The target was a dinitrogenase iron-molybdenum cofactor biosynthesis protein from bacteria.

Target sequence: MKIAIPVVEDMLAPRFGHCTSFAFFDVDAEKKEVLARQDMPAPPHRPDYFPNWLAECGIRLVIASGMGKRALALLRQKQIAAIVGAEIGVPEHLVGAYLNGQVESGENLCDGCYTVKIKLPAKPQA

Starting nanobody (VHH), numbered sequentially along the chain: DVQLQESGGGLVQAGGSLRLSCAASGSLVSMIVVGWWRQAPGKEREFVARILNGGDIRLADSVKGRFTISIDSAENTLALQMNRLKPEDTAVYYCFAFRRRLYWGQGTQVTVSS

Co-folded model of the target and the binder:
Amino acid sequence: MKIAIPVVEDMLAPRFGHCTSFAFFDVDAEKKEVLARQDMPAPPHRPDYFPNWLAECGIRLVIASGMGKRALALLRQKQIAAIVGAEIGVPEHLVGAYLNGQVESGENLCDGCYTVKIKLPAKPQA
Amino acid sequence: DVQLQESGGGLVQAGGSLRLSCAASGSLVSMIVVGWWRQAPGKEREFVARILNGGDIRLADSVKGRFTISIDSAENTLALQMNRLKPEDTAVYYCFAFRRRLYWGQGTQVTVSS
């Protein structure tokens, strides 16, 4: 399956619709393996087009920090799961945490949003 | 499991150059992502450079034109060439690699004096 992470400055974007690109991870969820990563420029359309575009790209899961209720509803209509309220972090760490079952609901940092929190180990460590 | 070990850190004067190396126990060219992050004391970690599997290179804006990232496939090492160093480049530099999970090195200190 494919996972999308909205990105700004190579980190998880604070808001789903305010990103410069998406990191797409192709994963085998049963084997808990990442098969590939592809970086995609965010389309030039308004952010409310992102759920349809992500569906066309074959995305099945979005991991985000902030996300509005409209975006969540549109993702749900496209049968795309969403994890929201993730702490700002390295996209690879977020995908790894998801695959290892280290994801819990947390606080969504967007107006009118739901909360999700990923418990991540400290990084980088010395 | 992949083991990563950085080397080449040290003290250098502003305007100088330094080459970091990261030795890996597993094939670097087979990784989905390899790269470098850095962390200065009391600051958030900061992306420096990465290579995606397929050769797509990205550098942070703050280091573009000064830093170069490469893989030596014969030696199986990841290199970071750092030129025209500034005091704000002072940090612990971490090698990272990602395939099934994220692997980090122990870090190497780079100190740039004015």

No binding measurements enter this account; every structure and outcome was computed.

Carrying F98→L, the binder was predicted to bind more weakly than the starting design. F98, in CDR3, had rested against target V34 and E92, and the leucine variant could not be placed reliably on the target. Leucine is still hydrophobic but is smaller and lacks a flat ring, so it may have covered this patch less well. F98 was kept.

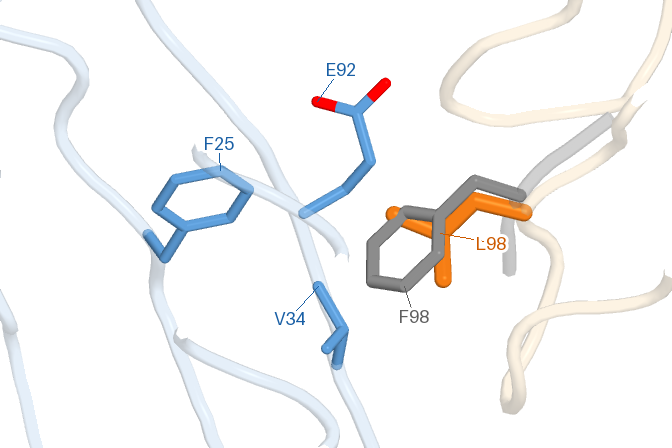
F98→L with target F25, V34 and E92, showing the old side chain in gray, the new one in orange and target residues in blue. Each close-up shows one of several predicted models, with close polar atoms joined by dashes; some don't hold up in repeat predictions, and the text doesn't count them.

I'd call L52→W, in CDR2, a heavy loss for predicted binding compared with the starting design. L52 had lain against target R37, whose long side chain offers a nonpolar stretch below its charged tip. No dependable complex emerged with tryptophan. Its double ring was possibly too bulky for the space, and L52 stayed.

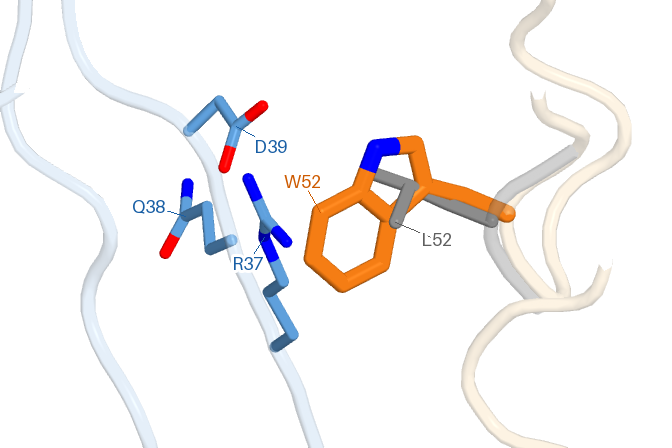
L52→W laid onto the earlier design's pose, with target R37, Q38 and D39.

The R50→D variant was expected to associate with the target far less readily than the starting design. R50, in CDR2, had formed a salt bridge with target D39 while sitting close to the positive charge of target R37. Aspartate could in principle attract R37, but it would give up the bridge and face D39 with a like charge. That trade appeared to be a poor one, though the variant's position was too uncertain to confirm it.

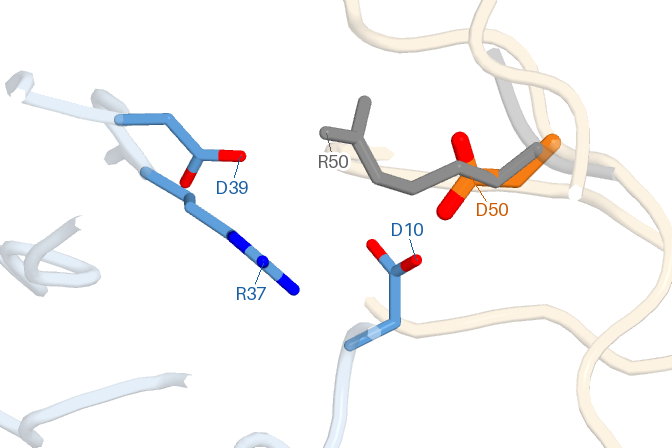
R50→D laid onto the earlier design's pose, with target D10, R37 and D39.

Variant L102→N was computed to lower affinity relative to the starting design. L102, in CDR3, had leaned on target H93, and the asparagine variant had no well-defined binding mode. The two side chains are of similar size, which suggested that this position preferred a nonpolar surface to a polar amide.

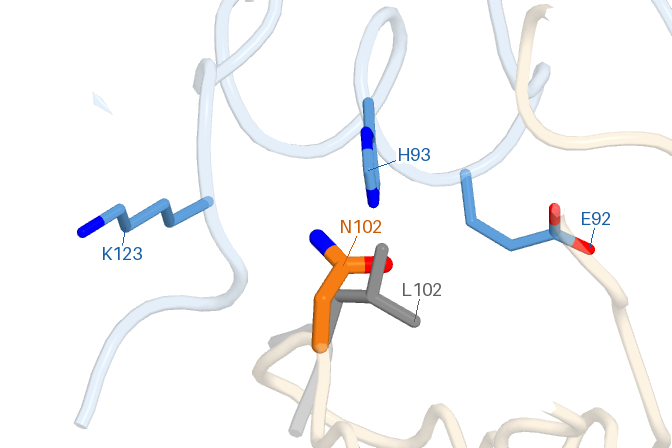
L102→N with target E92, H93 and K123.

Relative to the starting design, L102→F seemed to strongly disfavor complex formation in the prediction. This substitution kept a hydrophobic residue at the position that had met target H93, yet it gave no trustworthy placement either. Nonpolar character alone was apparently insufficient, and a rigid ring may have needed more room than was available. Neither replacement for L102 was carried forward.

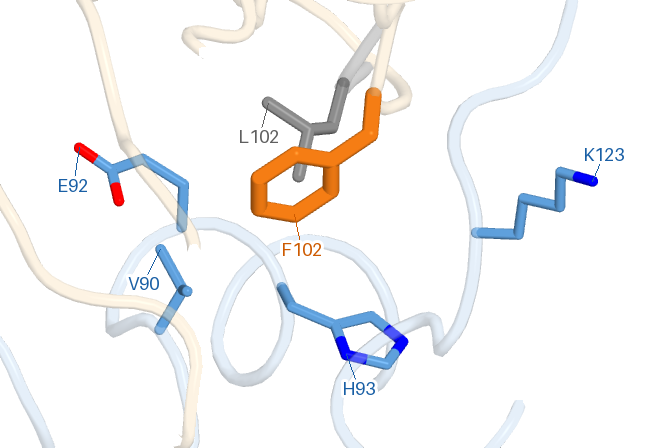
L102→F with target V90, E92, H93 and K123.

With R50→N, the binder was predicted to be much weaker than the starting design, and its contacts could not be assigned with confidence. Neutral asparagine would remove the repulsion from target R37 without adding a negative charge. Since it fared badly just as aspartate had, the likelier common cause was the loss of arginine's reach and its salt bridge to target D39.

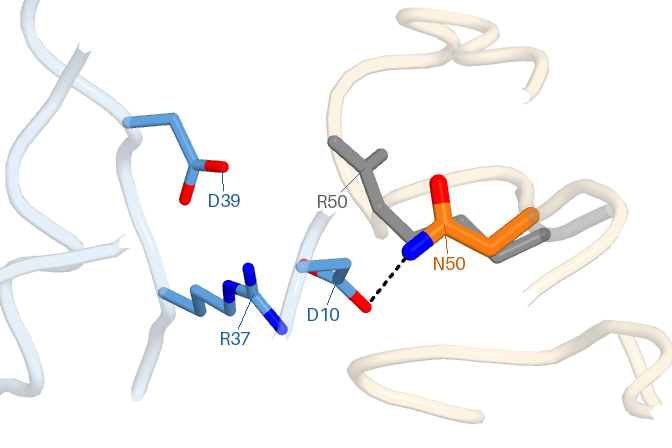
R50→N with target D10, R37 and D39.

I'd count I32→F as a large setback for modelled binding against the starting design. I32, in CDR1, had nestled along a target strand at V34, L35, A36 and R37. The phenylalanine variant found no convincing position on the target. A compact, branched side chain probably fitted the contour of that strand in a way the larger ring could not.

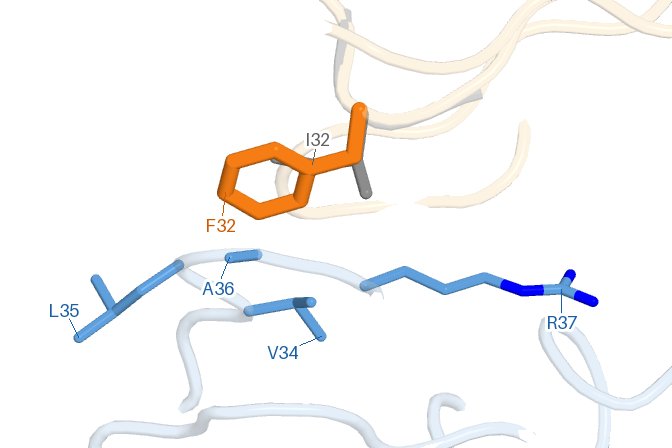
I32→F laid onto the earlier design's pose, with target V34, L35, A36 and R37.

The R58→L variant was predicted to form the complex far less readily than the starting design. R58, in CDR2, had lain against target loop residue D10 and made a salt bridge with it. Leucine cannot pair with a carboxylate and may have been ill suited to this acidic neighborhood, but there was no reliable structure to check. The starting sequence remained the best design so far.

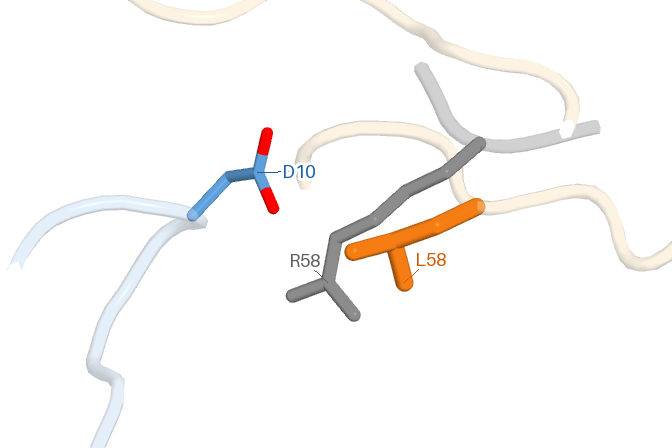
R58→L with target D10.

Variant R100→Q was predicted to enhance affinity over the starting design. R100, in CDR3, had contacted target E33 and formed a salt bridge with it; Q100 kept the contact without the charge pairing. An exposed salt bridge can be worth little because water competes for both partners, and glutamine still offers a long polar side chain. The contacts alone did not explain the gain. This variant became the best design so far.

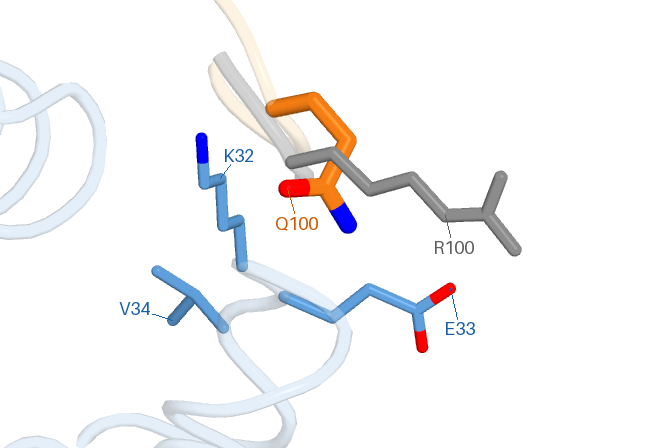
R100→Q with target K32, E33 and V34.

Relative to the best design so far, R58→L, now made alongside Q100, again seemed to sharply disfavor the predicted complex, and no dependable placement was found. In this background, however, R58 had made no consistent contact with the target. A broken salt bridge to target D10 therefore could not be the whole explanation for leucine's effect. R58 was retained.

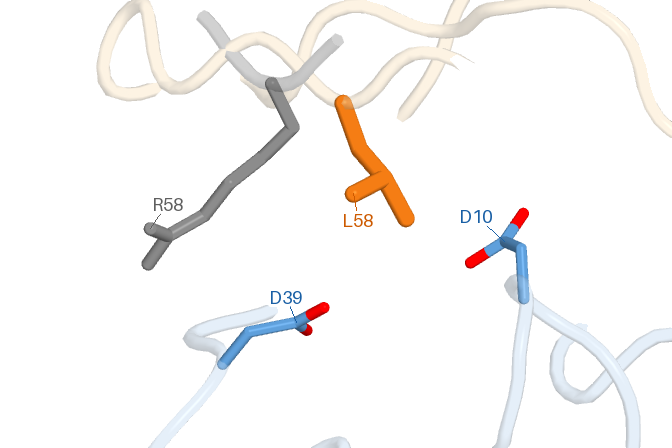
R58→L in the Q100 background, with target D10 and D39.

Carrying V33→T, the binder was expected to bind more tightly than the best design so far. V33, in CDR1, had sat against target E92. T33 preserved that contact and added a hydrogen bond to the same residue. Threonine has nearly the shape of valine, with a hydroxyl in place of a methyl group, so it plausibly gave the carboxylate a partner without disturbing the fit. T33 was carried forward with Q100.

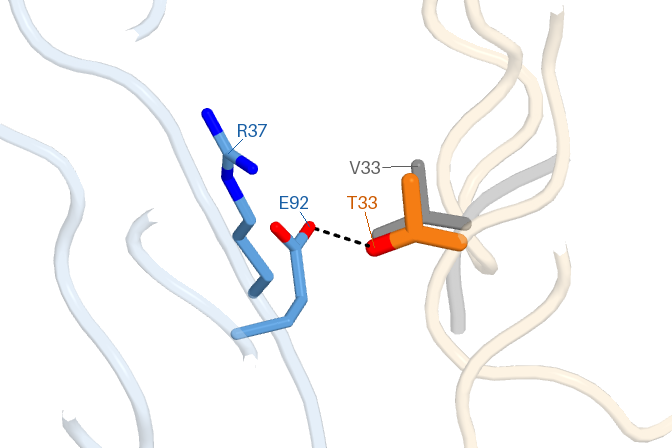
V33→T with target R37 and E92.

I'd call L102→V a win for predicted binding over the best design so far. In that design L102 had only grazed target V90, E92 and H93, whereas V102 settled against helix residues E92 and H93. Together with the asparagine and phenylalanine results, this pointed to a site suited to a small hydrophobic side chain. The best design so far now held T33, Q100 and V102.

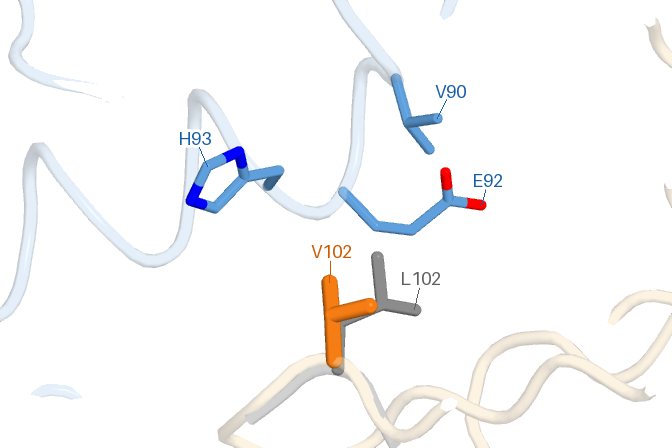
L102→V with target V90, E92 and H93.

The F96→R variant was modelled as associating less readily than the best design so far. F96, in CDR3, had rested on target V90 and E92. R96 instead made salt bridges to target D10 and E92, while coming close to the like charge of target R37. Elsewhere, a backbone hydrogen bond appeared between binder D61 and target E9, but binder I32 and N53 lost their packing against target A36, as did binder T33 against target E92. The new polar contacts apparently did not repay the repulsion and lost packing, and F96 stayed.

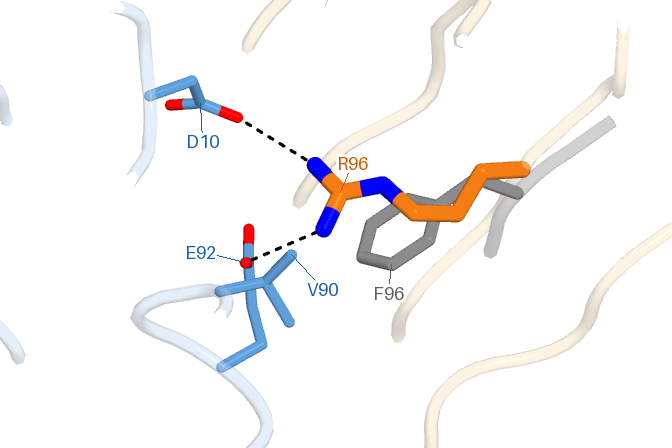
F96→R with target D10, V90 and E92.

Variant R58→Y was predicted to preserve roughly the affinity of the best design so far. R58 had only brushed target D10 and D39. Y58 lay against D39, and binder R50 gained packing against target R37. A positive charge thus seemed dispensable at position 58. Tyrosine, like arginine, has a polar end, which might explain why it was tolerated near these acidic residues when leucine was not. The substitution was not adopted.

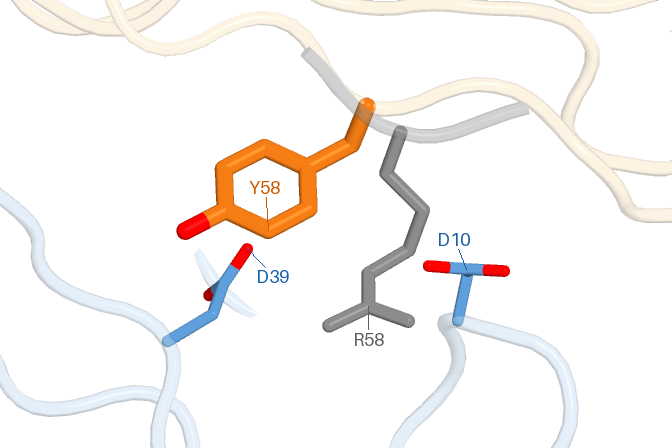
R58→Y with target D10 and D39.

Compared with the best design so far, T33→I seemed to strongly disfavor formation of the modelled complex. I33 touched target R37 and E92 but could not make threonine's hydrogen bond to E92. Binder N53, in CDR2, also lost its contact with target A36 and its hydrogen bond to the backbone of target R37, although binder R58 gained a salt bridge to target D10. The larger side chain may have both left E92 less well satisfied and nudged CDR2 off the target strand. T33 was kept.

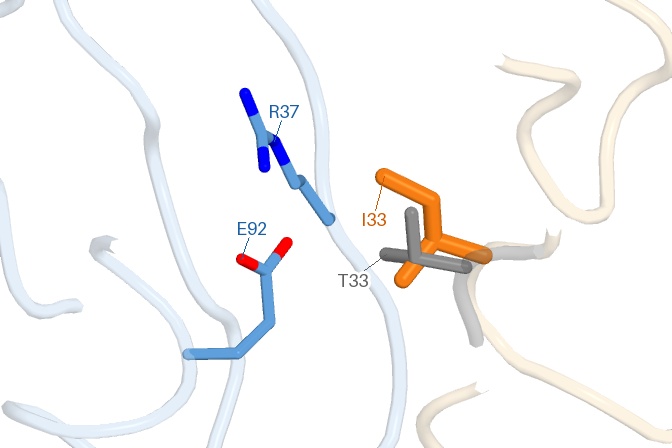
T33→I with target R37 and E92.

Carrying F96→L, the binder was predicted to bind about as well as the best design so far. Where F96 had pressed against target V90 and E92, L96 only skimmed V90. Binder Q100 lost a hydrogen bond to the backbone of target V34, while binder R58 gained a salt bridge to target D10. These changes may have offset one another, or the ring may have mattered less than keeping the position nonpolar. F96 remained in place.

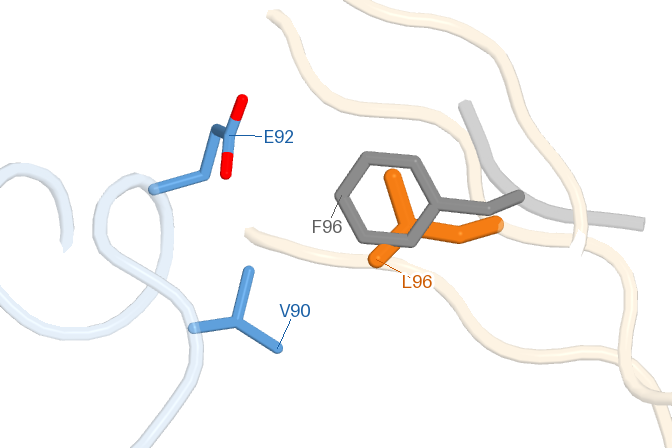
F96→L with target V90 and E92.

I'd call the reversion Q100→R neutral for predicted binding relative to the best design so far. Q100 had contacted target E33 and hydrogen-bonded to the backbone of target V34. R100 exchanged these for a salt bridge with E33, and binder R58 picked up one with target D10. Glutamine's earlier advantage did not reappear with T33 and V102 present, so it may have depended on the surrounding sequence. Q100 was retained.

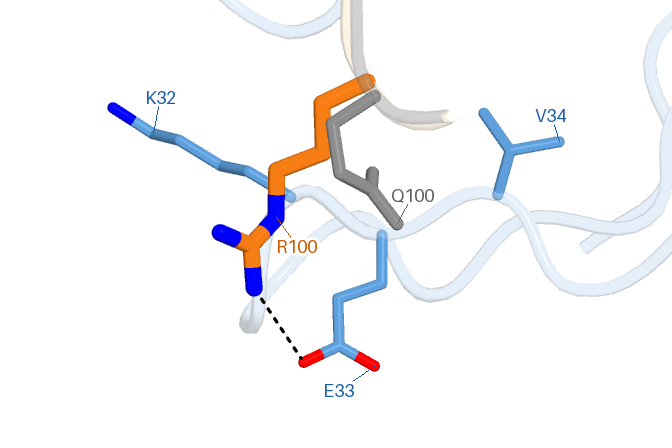
Q100→R with target K32, E33 and V34.

The best design overall combined V33→T, R100→Q and L102→V. It was predicted to bind far better than the starting design, and its interface was modelled with confidence.

Final sequence: DVQLQESGGGLVQAGGSLRLSCAASGSLVSMITVGWWRQAPGKEREFVARILNGGDIRLADSVKGRFTISIDSAENTLALQMNRLKPEDTAVYYCFAFRQRVYWGQGTQVTVSS

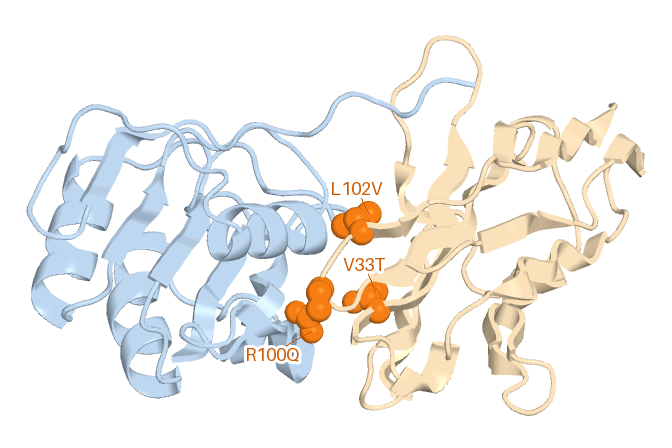
The whole final complex, with the target in pale blue, the binder in pale orange and the side chains from V33→T, R100→Q and L102→V as orange spheres.

The predictions favored a binder that fitted closely along the target strand from E33 to D39 and against the helix around E92 and H93. On the strand, they favored aliphatic side chains at binder I32 and L52, and arginine at position 50 to pair with target D39 despite the nearby R37. Binder N53 and Q100 hydrogen-bonded to the strand's backbone, though arginine served about equally well at position 100 in the final background. Binder framework residues W37 and F47, which were never varied, covered the target loop around D10.

At the helix, the predictions favored a small hydrogen-bond donor at binder position 33, facing target E92, along with an aromatic ring at 98 and a compact hydrophobic residue at 102. There was some latitude at binder position 96, which accepted phenylalanine or leucine, and at 58, which accepted arginine or tyrosine.

They argued against large rings at binder positions 32, 52 and 102, against giving up R50, and against isoleucine at 33, leucine at 58 or 98, arginine at 96 and asparagine at 102. Overall, close shape matching and a well-placed hydrogen bond were more dependable routes to predicted affinity than additional salt bridges.